Biochemist: A phenylalanine on one of the target's helices stands out at this site, beside a mostly hydrophobic patch that runs onto a strand. The target is an ABM domain-containing protein from Pseudomonas, and the binder is a nanobody.

Target: MAIRRPLEHQLLIQSRPGHEAALAELLDRLISAAHQLPGCQSYEVQLPATTSDVWRLRGRWADSASLEAYLELPEQHLLGEIFERHALSLQACIDEAPSLGHTYREAS

Starting nanobody: QVQLQESGGGLVQPGGSLRLSCAASGSISRFFAIGWYRQPPGKQREWVATIFFFGRIQYADSVKGRFAISRDNAKNTVYLQMNDLKPEDTAVYYCNAEDMSRESWGQGTQVTVSS

A model of the two together, with the target as the first chain:
Amino acid sequence: MAIRRPLEHQLLIQSRPGHEAALAELLDRLISAAHQLPGCQSYEVQLPATTSDVWRLRGRWADSASLEAYLELPEQHLLGEIFERHALSLQACIDEAPSLGHTYREAS
Amino acid sequence: QVQLQESGGGLVQPGGSLRLSCAASGSISRFFAIGWYRQPPGKQREWVATIFFFGRIQYADSVKGRFAISRDNAKNTVYLQMNDLKPEDTAVYYCNAEDMSRESWGQGTQVTVSS
């Protein structure tokens, strides 16, 4: 049976030095596409702190079907470009989103 | 935890082809990366190929141009097409699926290329 609870998809991207502007531009295009999907409950990006080169993206999706629609977006090719040209590393995972009434402690 | 089951191994002559399958018990589109590893007789397990959820593919130098990884999300299956097989490709081949928090391995399928 498909999961009917909200899901969170996270990306951790370690940027190459000097590539922050290019990375931000590509991420903006991906995030804009994600926000247009009906099941996108939120999509946030945390920019690196002064002493960090790690970007964290968090997308909250209403259900499994909504997350699958996001993963199948043509704009996912932008992550391929980031992976190849603008990142030292890229990681992703899927977790169940927190229950209603709680938000992530970190704001976008 | 997703269960992975490899199949398609066997005995083949040098120059031959095999297609390995890795069937998953659940959705494979959610994993960051799915890949193939192999363990030749008496040697350490070595990486062969990876397909990322965003479609990028990577290969070990020793198999480039001969092997092709692909996936079918509707069937929850990843494939490894192996062409122009050589005796040094003899190994147990393992499927692996991962994200930041979990990793799953199959039980392996034997590929033997006669020398």

How do they meet?

Structural biologist: CDR2 lies against the helical face around that residue, target Phe83. CDR3 runs along the strand at target Ala92, and CDR1 touches both helix and strand. Numbering is sequential along each chain, with no antibody scheme. Every structure and effect here comes from prediction, without laboratory measurement.

Biochemist: The first step changes the nanobody's CDR2: tyrosine in place of both Phe53 and Phe54, and glutamate in place of Arg56.

Structural biologist: Phe53 touches target Leu11, Leu71 and Leu79, Phe54 lies among target Gln76, Leu79, Gly80, Phe83 and Leu90, and Arg56 forms a salt bridge with target Glu84. The step is predicted to diminish binding. No reliable pose emerges, though glutamate facing Glu84 could be repulsive.

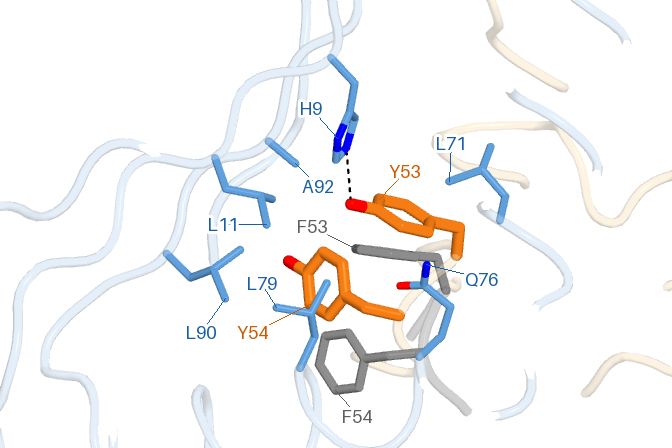
Tyrosine in place of Phe53 and Phe54 near target Leu71 and Leu79, with old side chains gray, new ones orange and target residues blue. Each close-up shows one of several predicted models, with close polar atoms joined by dashes; the description keeps to bonds found in a majority of the models.

Biochemist: What about histidine in place of Ser27, valine in place of Ser29 and lysine in place of Met100?

Structural biologist: Both CDR1 serines hydrogen-bond to target Glu68. Met100, in CDR3, rests on target Leu12, Gln91 and Cys93 and pairs its backbone with Ala92. These substitutions are predicted to be deleterious, and the complex becomes uncertain. Lysine's charge may suit that strand poorly.

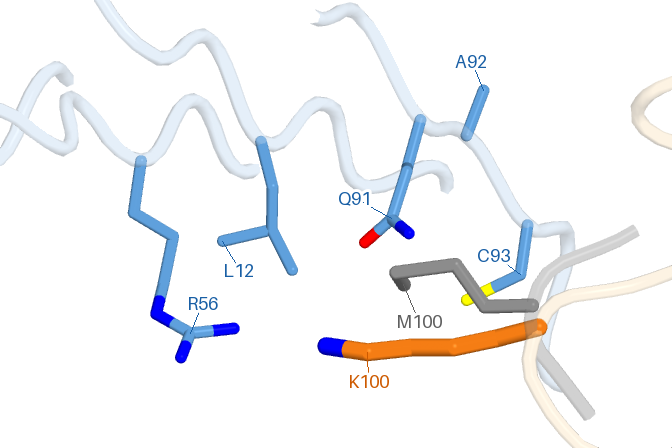
Lysine in place of Met100, with target Leu12, Gln91, Ala92 and Cys93.

Biochemist: And asparagine in place of Asp99, with aspartate in place of Glu103?

Structural biologist: In CDR3, Asp99 touches target Cys93, while Glu103 has no consistent partner. Together they are predicted to diminish binding. The placement is unreliable, and the old contacts don't explain why.

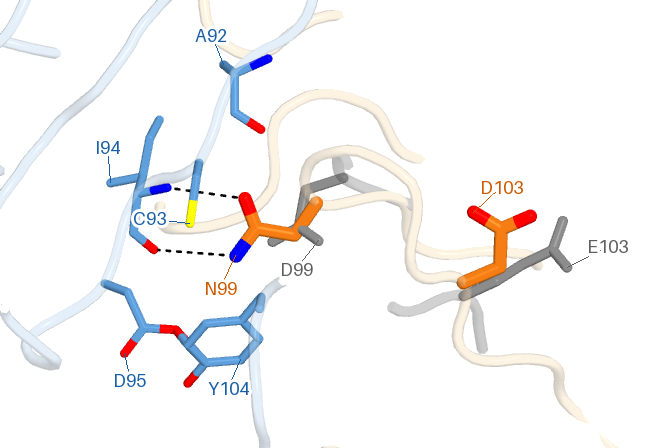
Asparagine in place of Asp99 and aspartate in place of Glu103, near target Cys93 and Asp95.

Biochemist: Next come methionine in place of Phe54, tyrosine in place of Arg56 and valine in place of Asp99.

Structural biologist: Phe54 and Arg56 meet around target Gly80, whose backbone hydrogen-bonds to the arginine, and Asp99 sits against target Cys93. The combination is predicted to be deleterious, with no dependable pose. Methionine may cover the helix less well than a flat ring.

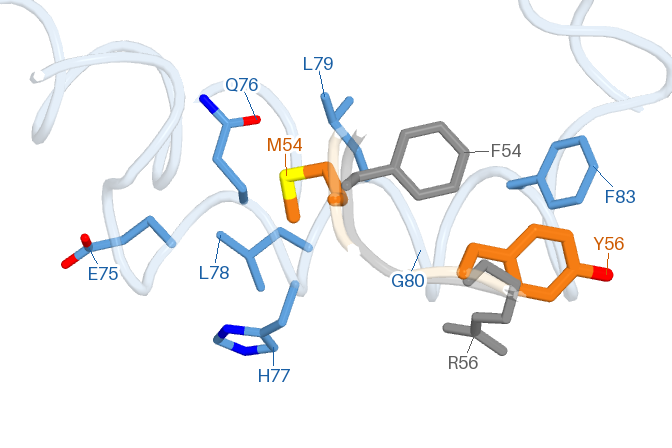
Methionine in place of Phe54 and tyrosine in place of Arg56, overlaid on the earlier pose near target Leu79 and Phe83.

Biochemist: Suppose we have glutamate in place of Arg56, alanine in place of Asp99 and leucine in place of Met100.

Structural biologist: The old residues reach target Glu84, Cys93 and Leu12, respectively. This too is predicted to diminish binding, so the start remains the best design so far. The pose is unresolved. Charge repulsion is again possible, and branched leucine may fit the strand less well than methionine.

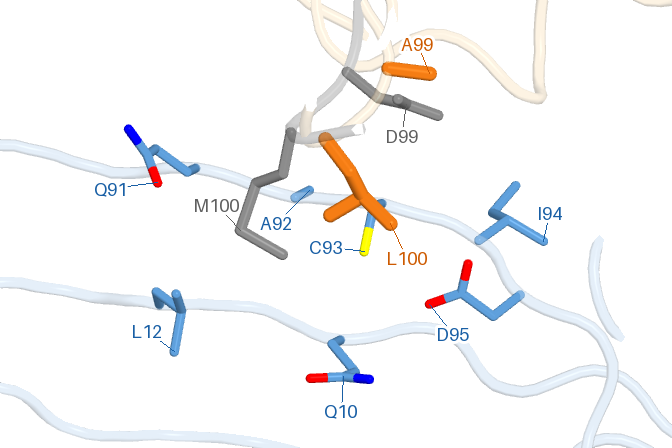
Leucine in place of Met100 and alanine in place of Asp99, overlaid on the earlier pose by target Leu12 and Cys93.

Biochemist: How about tyrosine in place of Phe31, Phe53 and Ser101?

Structural biologist: Phe31, in CDR1, has no steady contact, Phe53 sits on the target's leucines, and Ser101, in CDR3, grazes target Cys93 and Asp95. The step is predicted to boost binding, and all three are kept. Tyr31 brushes target Ile94, Tyr53 meets target His9, Leu71, Leu79 and Ala92, and Tyr101 rests on target Cys93 and hydrogen-bonds to Gln10. The larger side chain at 101 plausibly helps, though its share can't be separated.

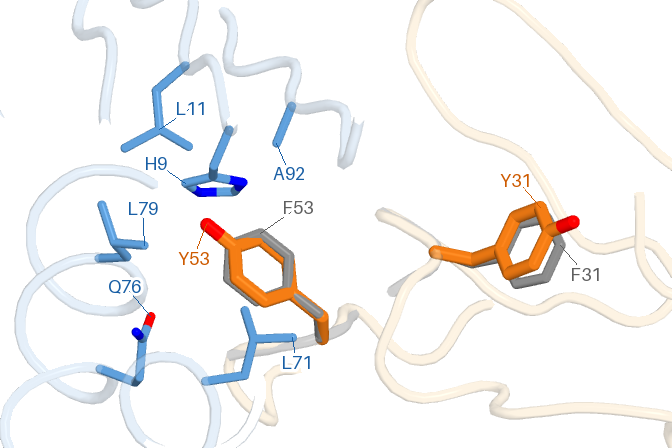
Tyrosine in place of Phe53 and Phe31, with target His9, Leu71, Leu79 and Ala92.

Biochemist: On that design, what about alanine in place of Arg30 and tryptophan in place of Phe54?

Structural biologist: Arg30, in CDR1, only skims the patch around target Leu67, Leu71 and Ile94, while Phe54 touches target Leu79, Gly80, Phe83 and Leu90. The pair is predicted to be strongly deleterious. No credible pose remains, perhaps because tryptophan is too bulky there.

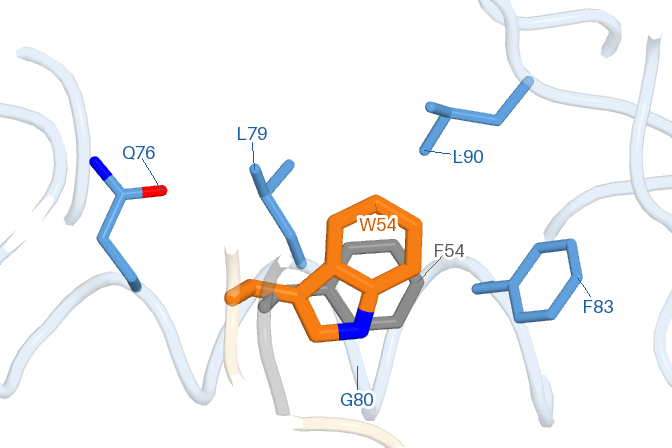
Tryptophan in place of Phe54, with target Leu79, Gly80, Phe83 and Leu90.

Biochemist: Then leucine in place of Phe54, threonine in place of Arg56 and proline in place of Arg102?

Structural biologist: Phe54 and Arg56 cover the helix from target Leu79 to Glu84, and Arg102, in CDR3, has no regular partner. These are predicted to diminish binding sharply, leaving the arrangement uncertain. Smaller side chains may leave the helix underpacked, and proline could distort the loop.

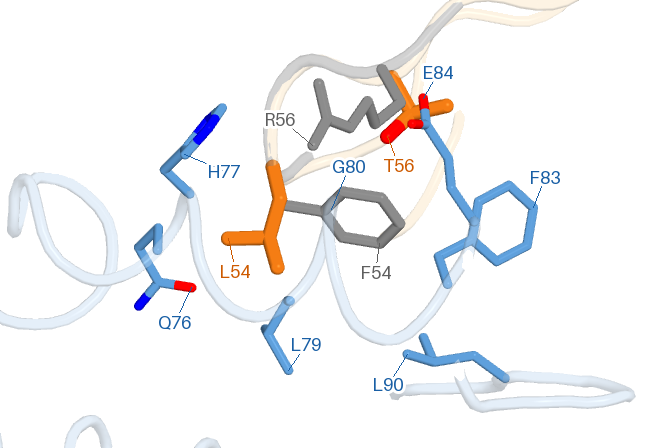
Leucine in place of Phe54 and threonine in place of Arg56, overlaid on the earlier pose near target Phe83 and Glu84.

Biochemist: Take tyrosine in place of Arg30, phenylalanine in place of Tyr53 and valine in place of Phe54.

Structural biologist: Arg30 brushes target Leu71, which Tyr53 also touches, and Phe54 lies against target Phe83. The set is predicted to be highly deleterious. There is no trustworthy pose, but valine may be too short to replace the ring.

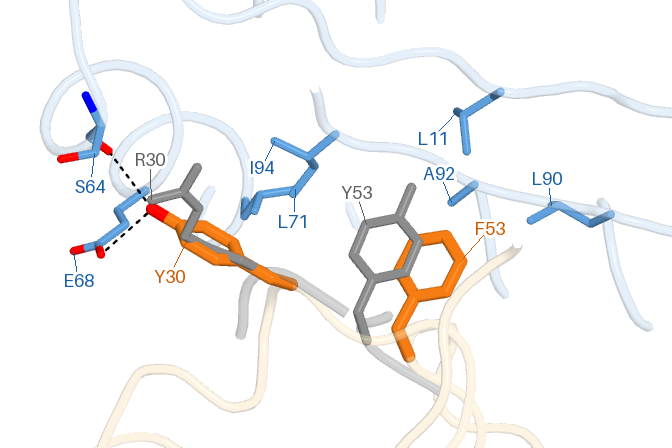
Phenylalanine in place of Tyr53 and tyrosine in place of Arg30, near target Glu68, Leu71 and Ala92.

Biochemist: And tyrosine in place of Arg30 with leucine in place of Arg56?

Structural biologist: Arg30 has only glancing contacts, whereas Arg56 has its salt bridge to target Glu84 and hydrogen bond to Gly80. The step is predicted to boost binding greatly and gives the best design so far. Tyr30 settles on target Leu67, Leu71 and Ile94 and hydrogen-bonds to Glu68. Leu56 rests on target Phe83 and Glu84, while the nanobody's Gln58 slips off Phe83. Its Glu98 and Met100 backbone gain hydrogen bonds to target Gln91. Added hydrophobic packing may outweigh the lost salt bridge.

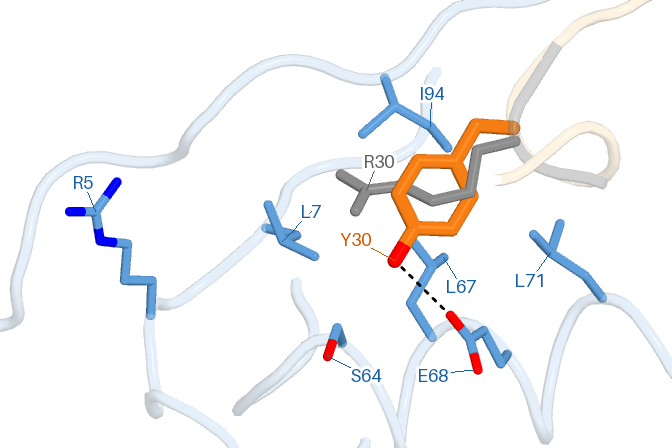
Tyrosine in place of Arg30, with target Leu67, Glu68, Leu71 and Ile94.

Biochemist: From there, what about isoleucine in place of Ser29, arginine in place of Tyr30 and asparagine in place of Asp99?

Structural biologist: Ser29 grazes target Glu68 and Leu71, Tyr30 covers the patch just described, and Asp99 touches target Cys93. The step is predicted to be beneficial, and all three carry forward. The pose shifts. Arg30 forms a salt bridge with target Glu72 and hydrogen-bonds to the Leu71 backbone, Asn99 hydrogen-bonds to target Glu96, and Ile29 has no steady contact. The nanobody's Phe32 leaves the strand, while Tyr31 takes over target Leu67, Leu71 and Ile94. An aromatic ring thus still covers that patch, which may be why Tyr30 can be spared.

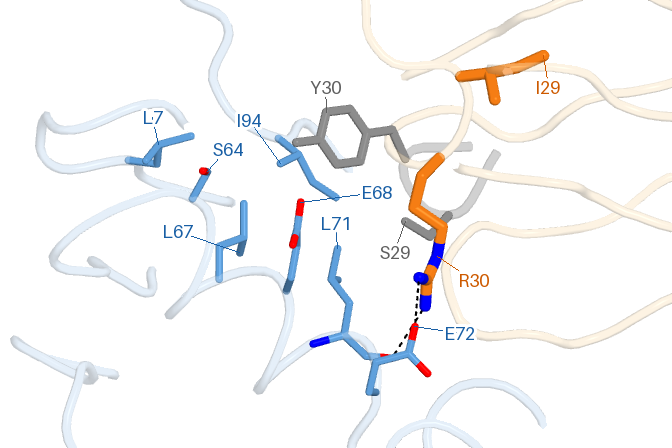
Arginine in place of Tyr30 and isoleucine in place of Ser29, near target Leu71 and Glu72.

Biochemist: Now consider arginine in place of Tyr53, tyrosine in place of Phe54 and methionine in place of Gln58.

Structural biologist: Tyr53 sits among target Leu11, Leu71, Leu79, Ala92 and Ile94. Phe54 touches target Gln76, Leu79 and Gly80, and Gln58, also in CDR2, skims target Phe83 and Glu84. The step is predicted to diminish binding severely, with no reliable pose. Burying arginine among those hydrophobic residues would probably be costly.

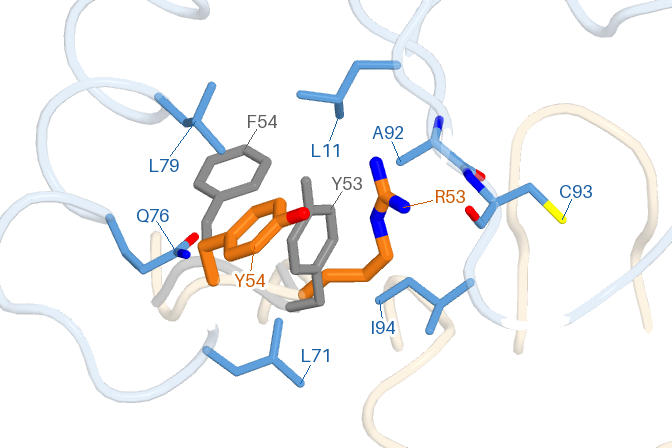
Tyrosine in place of Phe54 and arginine in place of Tyr53, overlaid on the earlier pose by target Leu11, Leu71 and Leu79.

Biochemist: What of tryptophan in place of Phe52, aspartate in place of Glu98 and glycine in place of Asn99?

Structural biologist: Phe52, in CDR2, rests on target Phe83. In CDR3, Glu98 pairs with target Arg105 and Asn99 with target Glu96. These substitutions are predicted to be strongly deleterious. Trp52 adds contact with target Leu90 and Asp98 keeps the salt bridge, but Gly99 makes only slight contacts. CDR3 gains backbone hydrogen bonds to Glu96, yet Arg102 loses its salt bridge there, Tyr101 leaves target Cys93 and Tyr53 leaves target Leu11. Glycine may let the loop rearrange at the expense of packing.

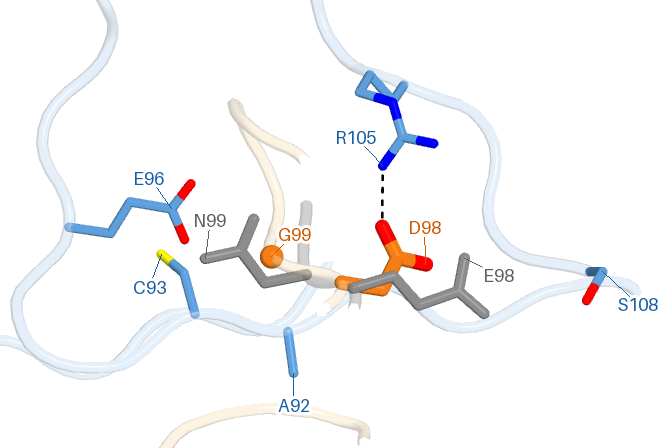
Glycine in place of Asn99 and aspartate in place of Glu98, with target Glu96 and Arg105.

Biochemist: And threonine in place of Tyr31, with lysine in place of Asn99?

Structural biologist: Tyr31 covers target Leu67, Leu71, Ile94 and Asp95, and Asn99 hydrogen-bonds to target Glu96. The pair is predicted to diminish binding greatly, and the pose becomes uncertain. Threonine is probably too small to span that patch.

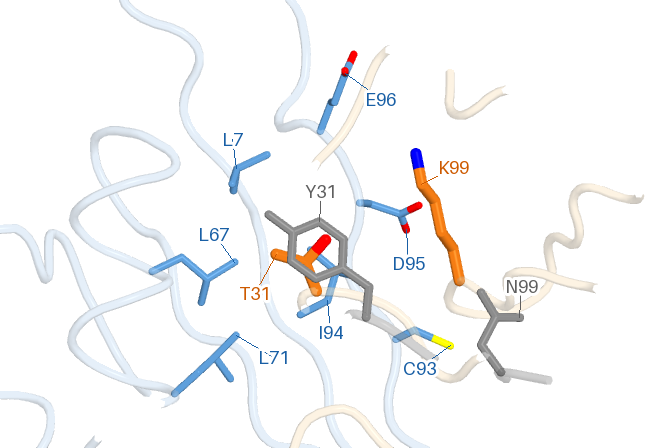
Threonine in place of Tyr31 and lysine in place of Asn99, near target Leu71, Ile94 and Glu96.

Biochemist: How about glutamate in place of Tyr31 and leucine in place of Phe54?

Structural biologist: One ring lies by target Leu71 and Ile94, the other by target Leu79 and Gly80. Replacing both is predicted to be highly deleterious. No dependable complex emerges, and glutamate would bring charge to a greasy patch beside target Asp95.

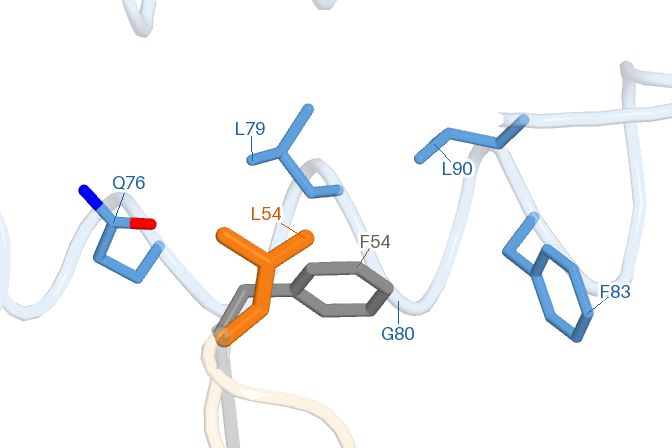
Leucine in place of Phe54, overlaid on the earlier pose near target Gln76, Leu79 and Gly80.

Biochemist: Then isoleucine in place of Phe52, lysine in place of Phe54 and tyrosine in place of Arg102?

Structural biologist: The phenylalanines touch target Phe83 and Leu79, respectively, and Arg102 has its salt bridge to target Glu96. The step is predicted to diminish binding steeply. The placement is unresolved, but losing both rings and a charge pair could account for it.

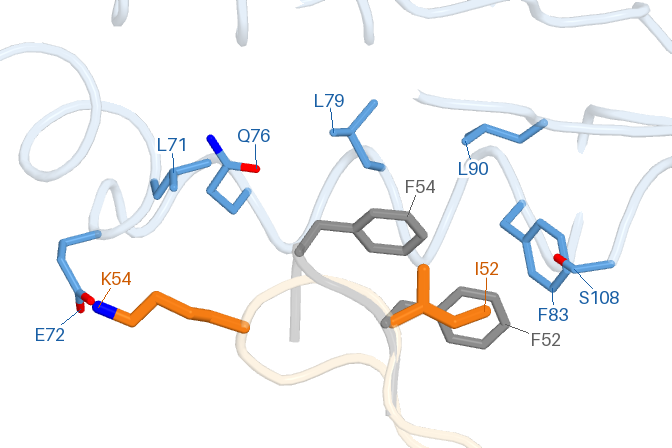
Lysine in place of Phe54 and isoleucine in place of Phe52, overlaid on the earlier pose near target Leu79 and Phe83.

Biochemist: Consider methionine in place of Tyr31, and phenylalanine in place of both Leu56 and Met100.

Structural biologist: Tyr31 holds the patch at target Leu71, and Leu56 touches target Gly80, Phe83 and Glu84. Met100 nestles among target Gln10 to Leu12, Gln91 to Cys93 and Tyr104. The combination is predicted to be strongly deleterious. Phe56 keeps the same partners, but Met31 has no steady contact and Phe100 retains only Ala92 and Cys93. The pose shifts, bringing Ser27 and Ile29 to target Glu68 while Arg30 loses target Leu71 and Glu72. A rigid ring may not fit where methionine does.

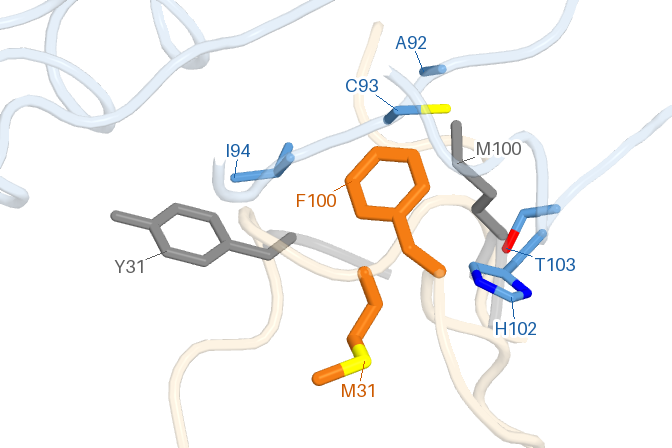
Phenylalanine in place of Met100 and methionine in place of Tyr31, with the old binder overlaid on the new pose near target Ala92 and Cys93.

Biochemist: And tyrosine in place of Arg30 with methionine in place of Phe54?

Structural biologist: Arg30 engages target Leu71 and Glu72, and Phe54 lies on target Gln76, Leu79 and Gly80. The pair is predicted to diminish binding heavily, with no credible pose. Tyr30 appeared in an earlier gain, so suspicion leans toward Met54, although the pose has since shifted.

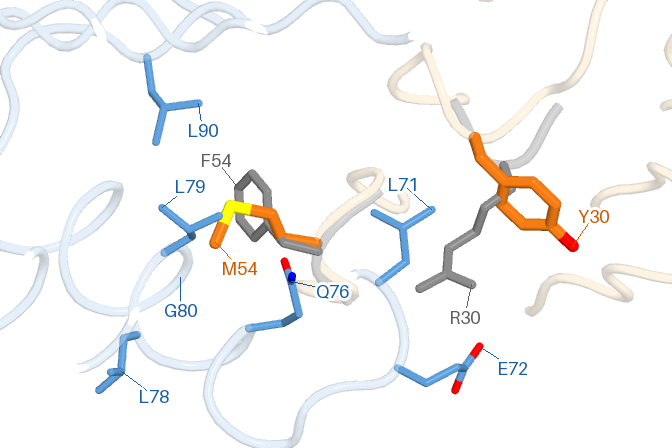
Methionine in place of Phe54 and tyrosine in place of Arg30, overlaid on the earlier pose near target Glu72 and Leu79.

Biochemist: Which design comes out best overall?

Structural biologist: The one from the eleventh step, which differs from the start by Ile29, Tyr31, Tyr53, Leu56, Asn99 and Tyr101. It is predicted to bind far better, with a confidently modelled interface.

Final nanobody: QVQLQESGGGLVQPGGSLRLSCAASGSIIRYFAIGWYRQPPGKQREWVATIFYFGLIQYADSVKGRFAISRDNAKNTVYLQMNDLKPEDTAVYYCNAENMYRESWGQGTQVTVSS

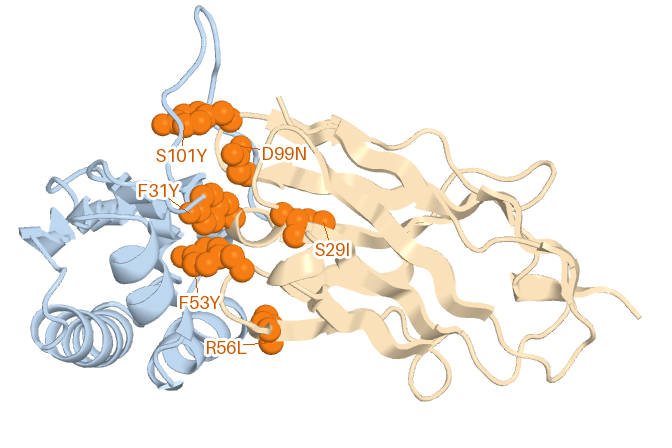
The final complex, with the target pale blue, the nanobody pale orange and side chains that differ from the start as orange spheres.

Biochemist: So what does this target want from a binder?

Structural biologist: The predictions favor aromatic and hydrophobic packing at the center. Tyr31 and Tyr53 cover the patch around target Leu71 and Ile94, while Phe52, Phe54 and Leu56 cover the helix from target Gln76 to Glu84. Flexible Met100 fits the strands and pairs its backbone with target Ala92, and Tyr101 packs by target Cys93 while hydrogen-bonding to Gln10.

At the rim they favor complementary polar groups: Arg30 for target Glu72, Asn99 and Arg102 for target Glu96, and Glu98 and Glu103 for target Arg105.

They disfavor charge at binder positions 31, 53, 54 and 100, glutamate at 56, glycine at 99 and losing the ring at 31. Every step replacing Phe54 or Met100 is predicted to be deleterious. No substitution appears alone, however, so each preference is an inference from combinations.